# Side-chain changes in a minibinder against Culicoides CSON006199

The target was the CSON006199 protein from Culicoides.

Target sequence: MACPLDAEEIDYVKRIWKICASNIHQLGEVVFFKFFEKYPSYIIFFPKFKDYNLQQLKNSPAFRNHGYLIMCQIGDSITQLGTPDGWENIKKAWHAHGDMHVVLKVKRIQFMQFRDVVVDQILGISSMSHVDEVKKAYIKFFNAIFAFSFEKSGAT

Starting binder sequence: GRRYTEEELRERMLRIAEDPKDSEDVNRLLLAAMIYIYLGRLDEAMEYVRRALKRLAESGSADESARRRALALLYEYELEKFGTGSEAERLLRQ

Backbone model:
Amino acid sequence: MACPLDAEEIDYVKRIWKICASNIHQLGEVVFFKFFEKYPSYIIFFPKFKDYNLQQLKNSPAFRNHGYLIMCQIGDSITQLGTPDGWENIKKAWHAHGDMHVVLKVKRIQFMQFRDVVVDQILGISSMSHVDEVKKAYIKFFNAIFAFSFEKSGAT
Amino acid sequence: GRRYTEEELRERMLRIAEDPKDSEDVNRLLLAAMIYIYLGRLDEAMEYVRRALKRLAESGSADESARRRALALLYEYELEKFGTGSEAERLLRQ
């Protein structure tokens, strides 16, 4: 499948990400903390942390590193948008990542809920014009890359 | 879907890590490393991280984000094995 974002949408995604990624460790930490604050039962998808409360998660270097890993993969995908082989590289990365979600029984709804937390953090970090356009571009981006995880994983 | 037993989960994760399809792809090598970290098989995880870093160096590509992912996995290995990840953290800040 070809990239669903047009050049203007790609530009929105890249420019705003540059601002968010200035502190990418913090972005990852906040996203996952808010995700588990909102959906505490989803800790079951992370066996290493299954007995942690929110304060223990906040204080865990391993939890912070996990957030960093995911933000780096997202950022890598954003860097590759619009480049000659970029879309194919994005597919490979998210196909690989998706196989693990089948084993952990993560479903589309968890991905969509995670997407919404990430988008909320991105929109809340910067004061910007074109907020609706930026939001739409990021939702389109996440929908596309997360679809690769389900396309390969067979998640239900 | 019923929940997998711990043994079933381990076996399914290992099948993914050892899948020969695209087994030299950097994304597959990093997935395998992550799986072995989850399973507590840290020395095996490190072998996959080293292979991923080697493939990145051989490509001559400055795929900085893939390199950062590999170093983040190295950090997790150091943290699990030594209780600190200061060397990998230093490299990640470059």

Everything said here about structures and binding comes from computed predictions, not from measurement.

## Helix 4 near target Leu69

The first mutant carried L73Y in binder helix 4, where Leu73 rested against target Leu69. Predicted binding was essentially unchanged, and the starting design remained the baseline. Tyr73 also met Leu69, so the larger ring apparently fitted without adding anything useful.

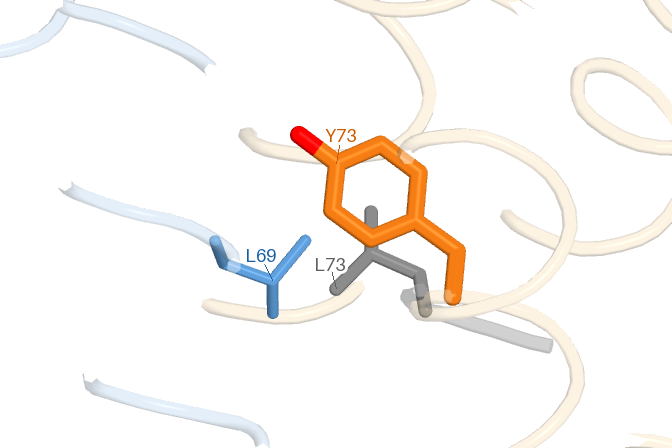
L73Y beside target Leu69, with the old side chain in gray, the new one in orange and the target in blue. These views use one predicted model apiece and draw its polar contacts as dashes; a bond that most other predictions lack is treated as absent in the text.

A72G removed the neighboring methyl group, which touched target Tyr68 and Leu69. Predicted affinity was higher, and this mutant became the baseline. Gly72 gave up those contacts but kept a backbone hydrogen bond to target Asn65. The binder shifted, bringing its Tyr4, Glu6 and Leu9 against target Lys152, Val103 and Asp99, respectively. Losing the methyl may have allowed a better overall seating.

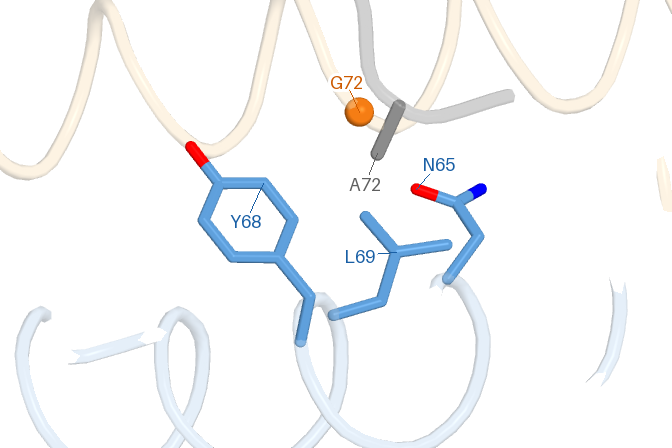
A72G with target Asn65, Tyr68 and Leu69.

## The patches around target Met100 and Lys48

R12L+M13L+E80D altered helices 1 and 4. Arg12 had formed a salt bridge with target Asp99 and touched Lys152, Met13 had lain against target Asp99 and Met100, and Glu80 had paired with target Lys48. The modelled interface deteriorated, and the baseline was kept. The binder moved, both leucines met target Val103, and the shorter Asp80 found no lasting partner. The lost salt bridges were a plausible cause, though no single change could be blamed.

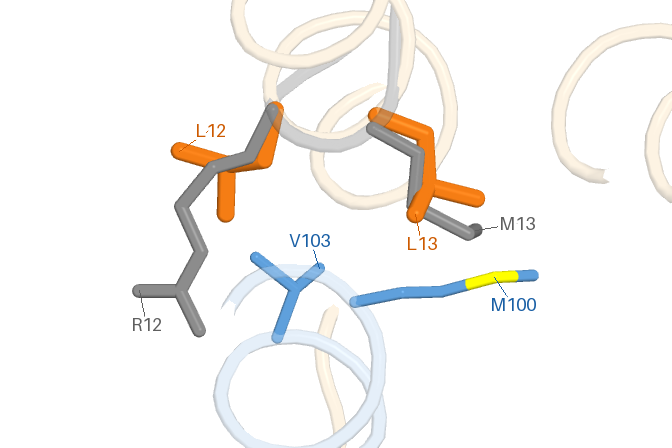
R12L and M13L with target Met100 and Val103, the old binder laid onto the new pose.

In Y4F+M34E+E76R, the replaced residues were loop Tyr4, against target Lys152; helix 2 Met34, against target Met100; and helix 4 Glu76, bonded to target Lys48 and Asn65. Predicted binding was weaker, so none was adopted. In a shifted pose, Phe4 met target Val103 and Lys105, Glu34 hydrogen-bonded to target His97, and Arg76 only grazed the target. Lost nonpolar packing and lost charge pairing could both have contributed.

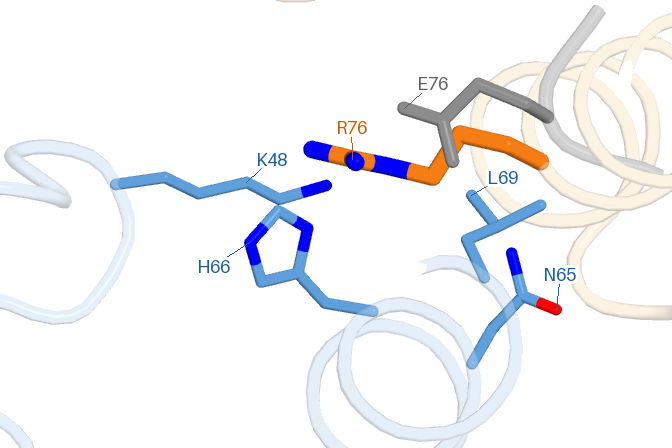
E76R with target Lys48, Asn65, His66 and Leu69.

M13L+Y38F+G72A changed two residues touching target Met100, Met13 and helix 2 Tyr38, and restored the methyl near target Asn65. Predicted affinity stayed about level, and the baseline stood. Leu13 contacted target Ala96, Asp99 and Met100, Phe38 reached target Met100, Val103 and Leu104, and Ala72 regained target Tyr68 and Leu69. Since glycine had been preferred at position 72, a gain elsewhere may have offset its reversal.

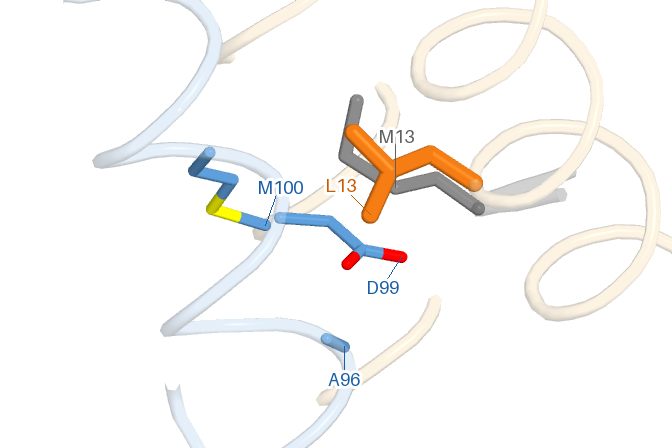
M13L with target Ala96, Asp99 and Met100.

M34E was then tested alone, putting a carboxylate where methionine had met target Met100. It was predicted to destabilize the complex severely and was discarded. No reliable binding arrangement emerged. A charge is probably costly against this nonpolar patch, although the contacts did not explain why the earlier triple mutant containing it suffered less.

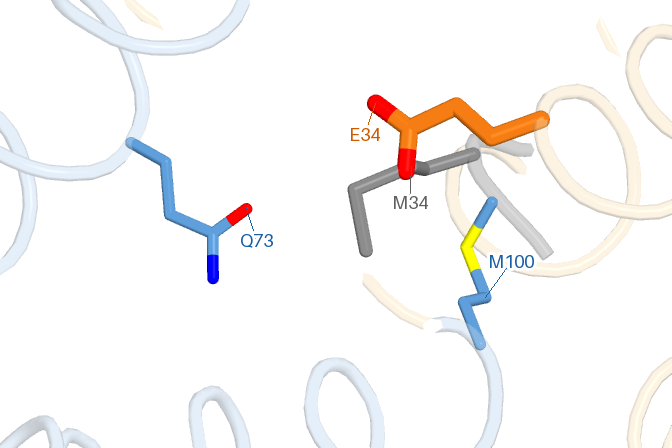
M34E with target Gln73 and Met100.

E76R, also alone, reversed the charge of the glutamate that bonded to target Lys48 and Asn65. This was predicted to diminish binding, and Glu76 was retained. Arg76 sat near Lys48, which suggested that an attraction had become a repulsion.

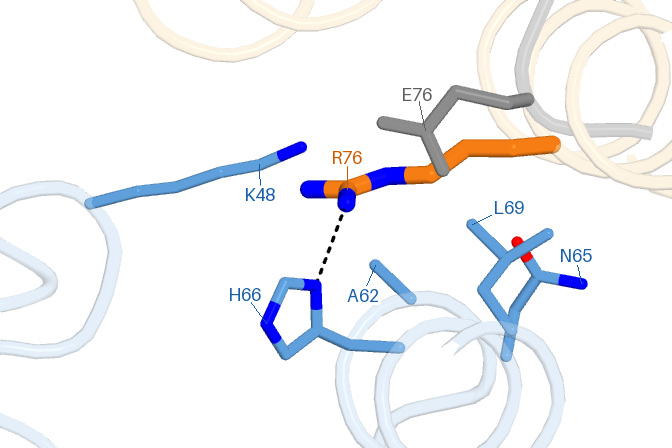
E76R with target Lys48, Ala62, Asn65, His66 and Leu69.

## Contacts with target Lys92, Asp76 and Pro61

D19E+R69E+Y75R involved the salt bridges from binder Asp19 to target Lys92 and from binder Arg69 to target Asp76, along with Tyr75, which lay against target Pro61 and Asn65. Predicted affinity was far lower, and the mutant was dropped. The model could not place it with confidence. Glu69 would have faced another acid in Asp76, a likely penalty, but its effect was not separated from the others.

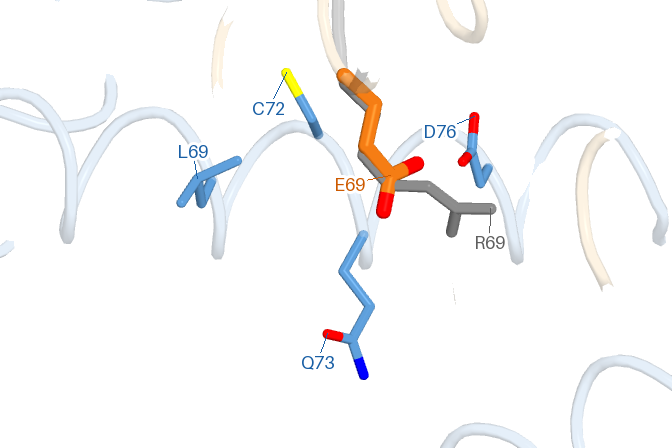
R69E with target Leu69, Cys72, Gln73 and Asp76, the mutant laid onto the baseline's pose.

## Helix 1 along target Asp99 and Val103

M13N placed a short amide where methionine had contacted target Asp99 and Met100. The modelled interface deteriorated, leaving Met13 in the baseline. The binder slid, and Asn13 touched target Val103 instead. Because leucine had kept the original contacts in one combination, nonpolar character seemed more important than methionine itself.

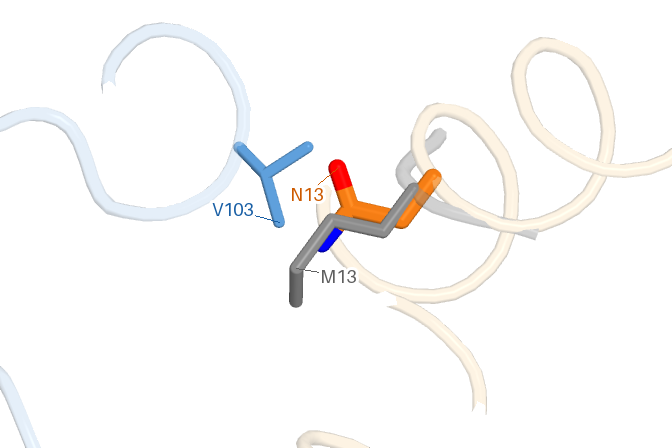
M13N with target Val103, the old binder laid onto the new pose.

R12E reversed the charge of the arginine that paired with target Asp99 and touched Lys152. Predicted binding was weaker, and the change was not kept. Glu12 ended up against target Val103 in a displaced pose, much as Leu12 had, consistent with the salt bridge holding helix 1 in register.

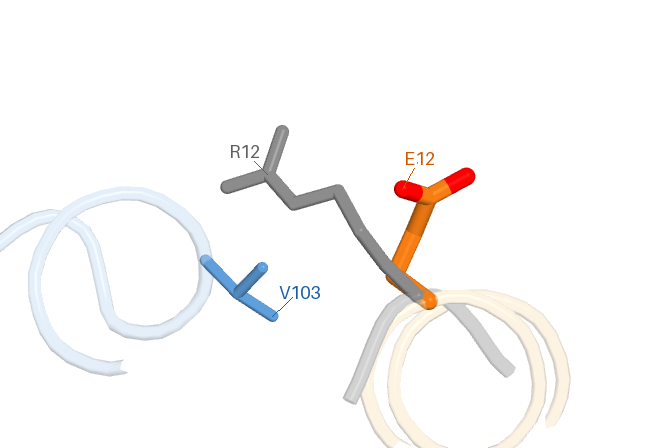
R12E with target Val103, the old binder laid onto the new pose.

R12Y exchanged the same Asp99-bound arginine for an aromatic ring. Predicted affinity was much lower, and Arg12 again stayed. The mutant had no dependable modelled position. Like leucine and glutamate, tyrosine lacked the positive charge, and its rigid bulk may have added a steric cost.

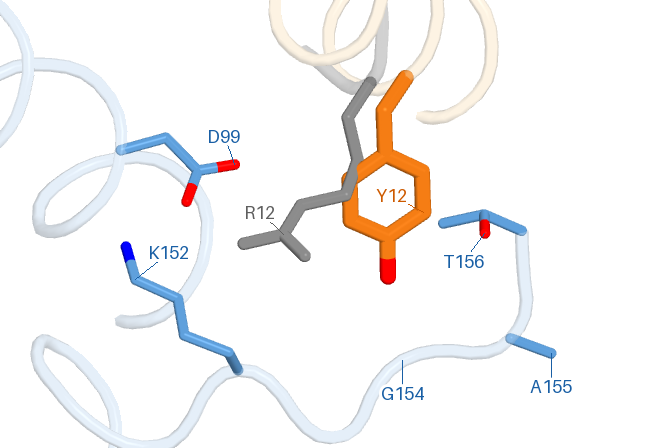
R12Y with target Asp99, Lys152, Gly154, Ala155 and Thr156, the mutant laid onto the baseline's pose.

E6D shortened by one methylene a helix 1 side chain that leaned on target Val103. It was predicted to diminish binding sharply and was set aside. Asp6 made no persistent contact, the binder shifted, and the salt bridge from Arg12 to target Asp99 disappeared. Shorter reach and aspartate's lower helix propensity may have mattered, but the contacts hardly explained so large an effect.

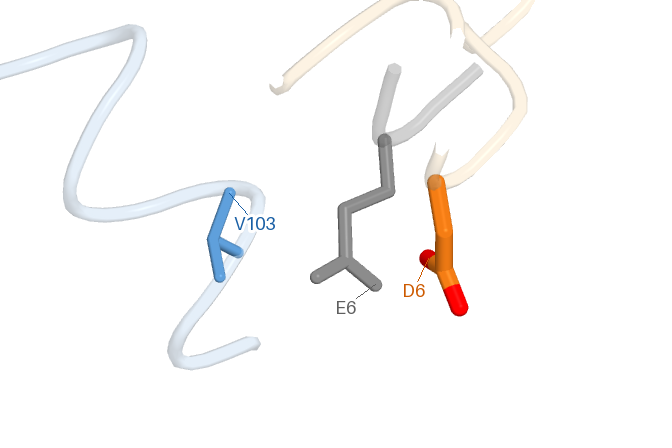
E6D with target Val103.

## Helix 2 and its neighbors, from target Lys92 to Leu104

Y38F, now on its own, removed the hydroxyl from the ring touching target Met100. The modelled interface improved, and this mutant became the baseline. Phe38 contacted target Met100, Val103 and Leu104, a nonpolar cluster that probably suited a ring with no polar group to bury. This supported the idea of offsetting effects in M13L+Y38F+G72A.

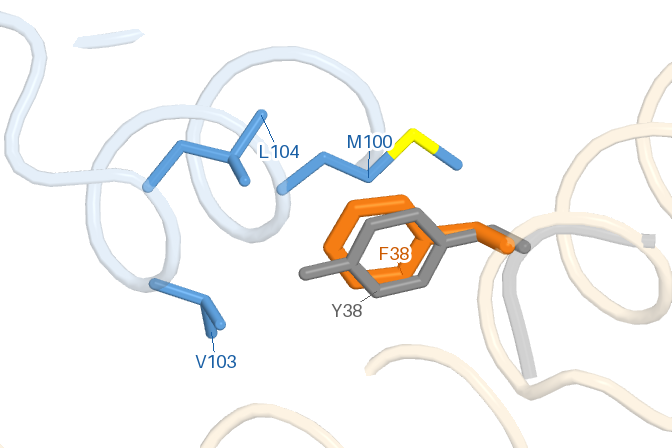
Y38F with target Met100, Val103 and Leu104.

L9A+R28D+L92M spanned helices 1, 2 and 5. Leu9 had touched target Asp99, Val102 and Val103, Arg28 had sat beside the like-charged target Lys92, and Leu92 had brushed target Tyr68. The combination was predicted to stabilize the complex, and all three changes entered the baseline. Asp28 formed a salt bridge with Lys92, while Met92 remained marginal. Ala9 kept Asp99 and Val102, and binder Tyr4 now reached both, hydrogen-bonding to Asp99. Better charge matching and room for Tyr4 were plausible reasons, but neither was tested separately.

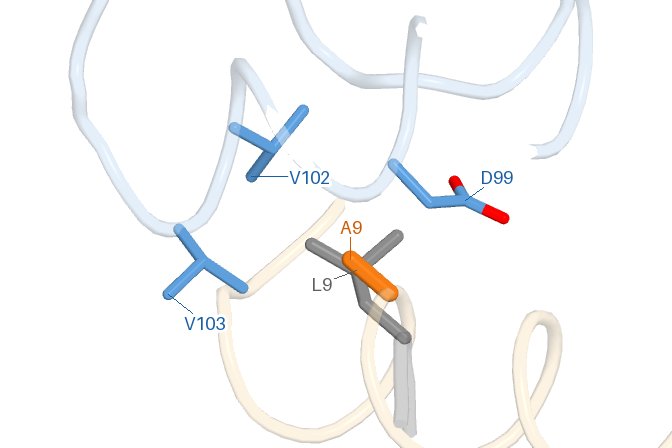
L9A with target Asp99, Val102 and Val103.

L31V+M34F+L79R replaced Leu31, against target Lys92 and Ala93; Met34, against target His97 and Met100; and Leu79, against target Ala62. Predicted binding was far weaker, and the baseline was unchanged. Val31 kept only Ala93, Phe34 added target Gln73, and Arg79 still touched Ala62, while binder Asp63 came near target Asp76. Altered packing along helix 2 or this like-charge approach may have contributed, but the cause remained unresolved.

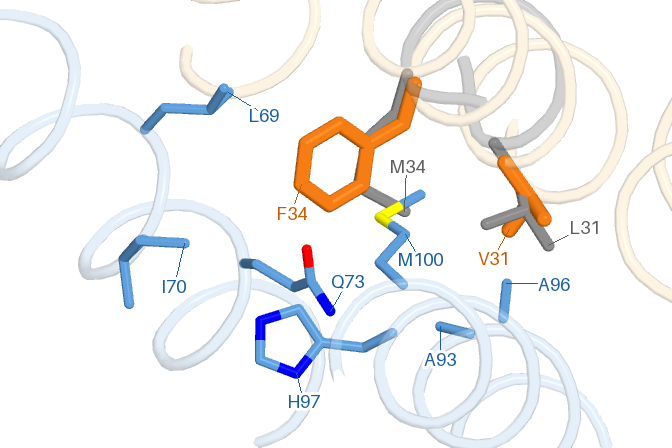
L31V and M34F with target Leu69, Ile70, Gln73, Ala93, Ala96, His97 and Met100.

## The resulting interface

The best design carried L9A+R28D+Y38F+A72G+L92M. Its interface was modelled with confidence, and its predicted binding was far stronger than that of the starting design.

Final binder sequence: GRRYTEEEARERMLRIAEDPKDSEDVNDLLLAAMIYIFLGRLDEAMEYVRRALKRLAESGSADESARRRALGLLYEYELEKFGTGSEAERLMRQ

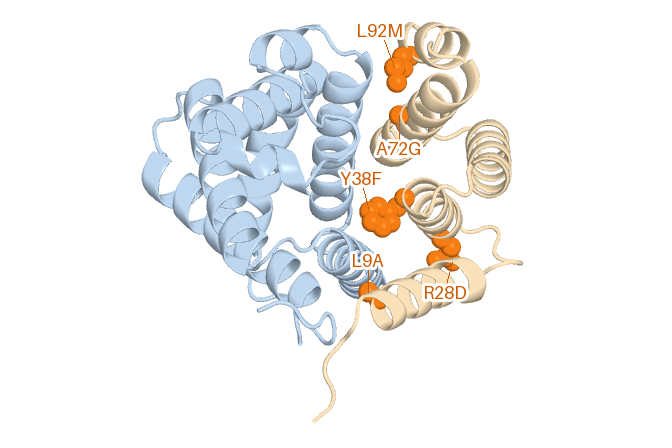
The final complex, with the target in pale blue, the binder in pale orange and side chains that differ from the start as orange spheres.

The predictions favored nonpolar binder residues around target Met100, Val103 and Leu104, supplied by Met13, Met34 and Phe38. They also favored complementary charges, best supported for binder Arg12 with target Asp99 and binder Glu76 with target Lys48. Binder Asp28, Arg69 and Glu80 paired with target Lys92, Asp76 and Lys48, respectively, but were varied only in combinations. Glycine was preferred at binder position 72, near target Asn65, and glutamate over aspartate at position 6, while position 73 accepted leucine or tyrosine. The predictions argued against polar or charged groups facing target Met100, against losing the positive charge at binder position 12, and against a positive charge beside target Lys48.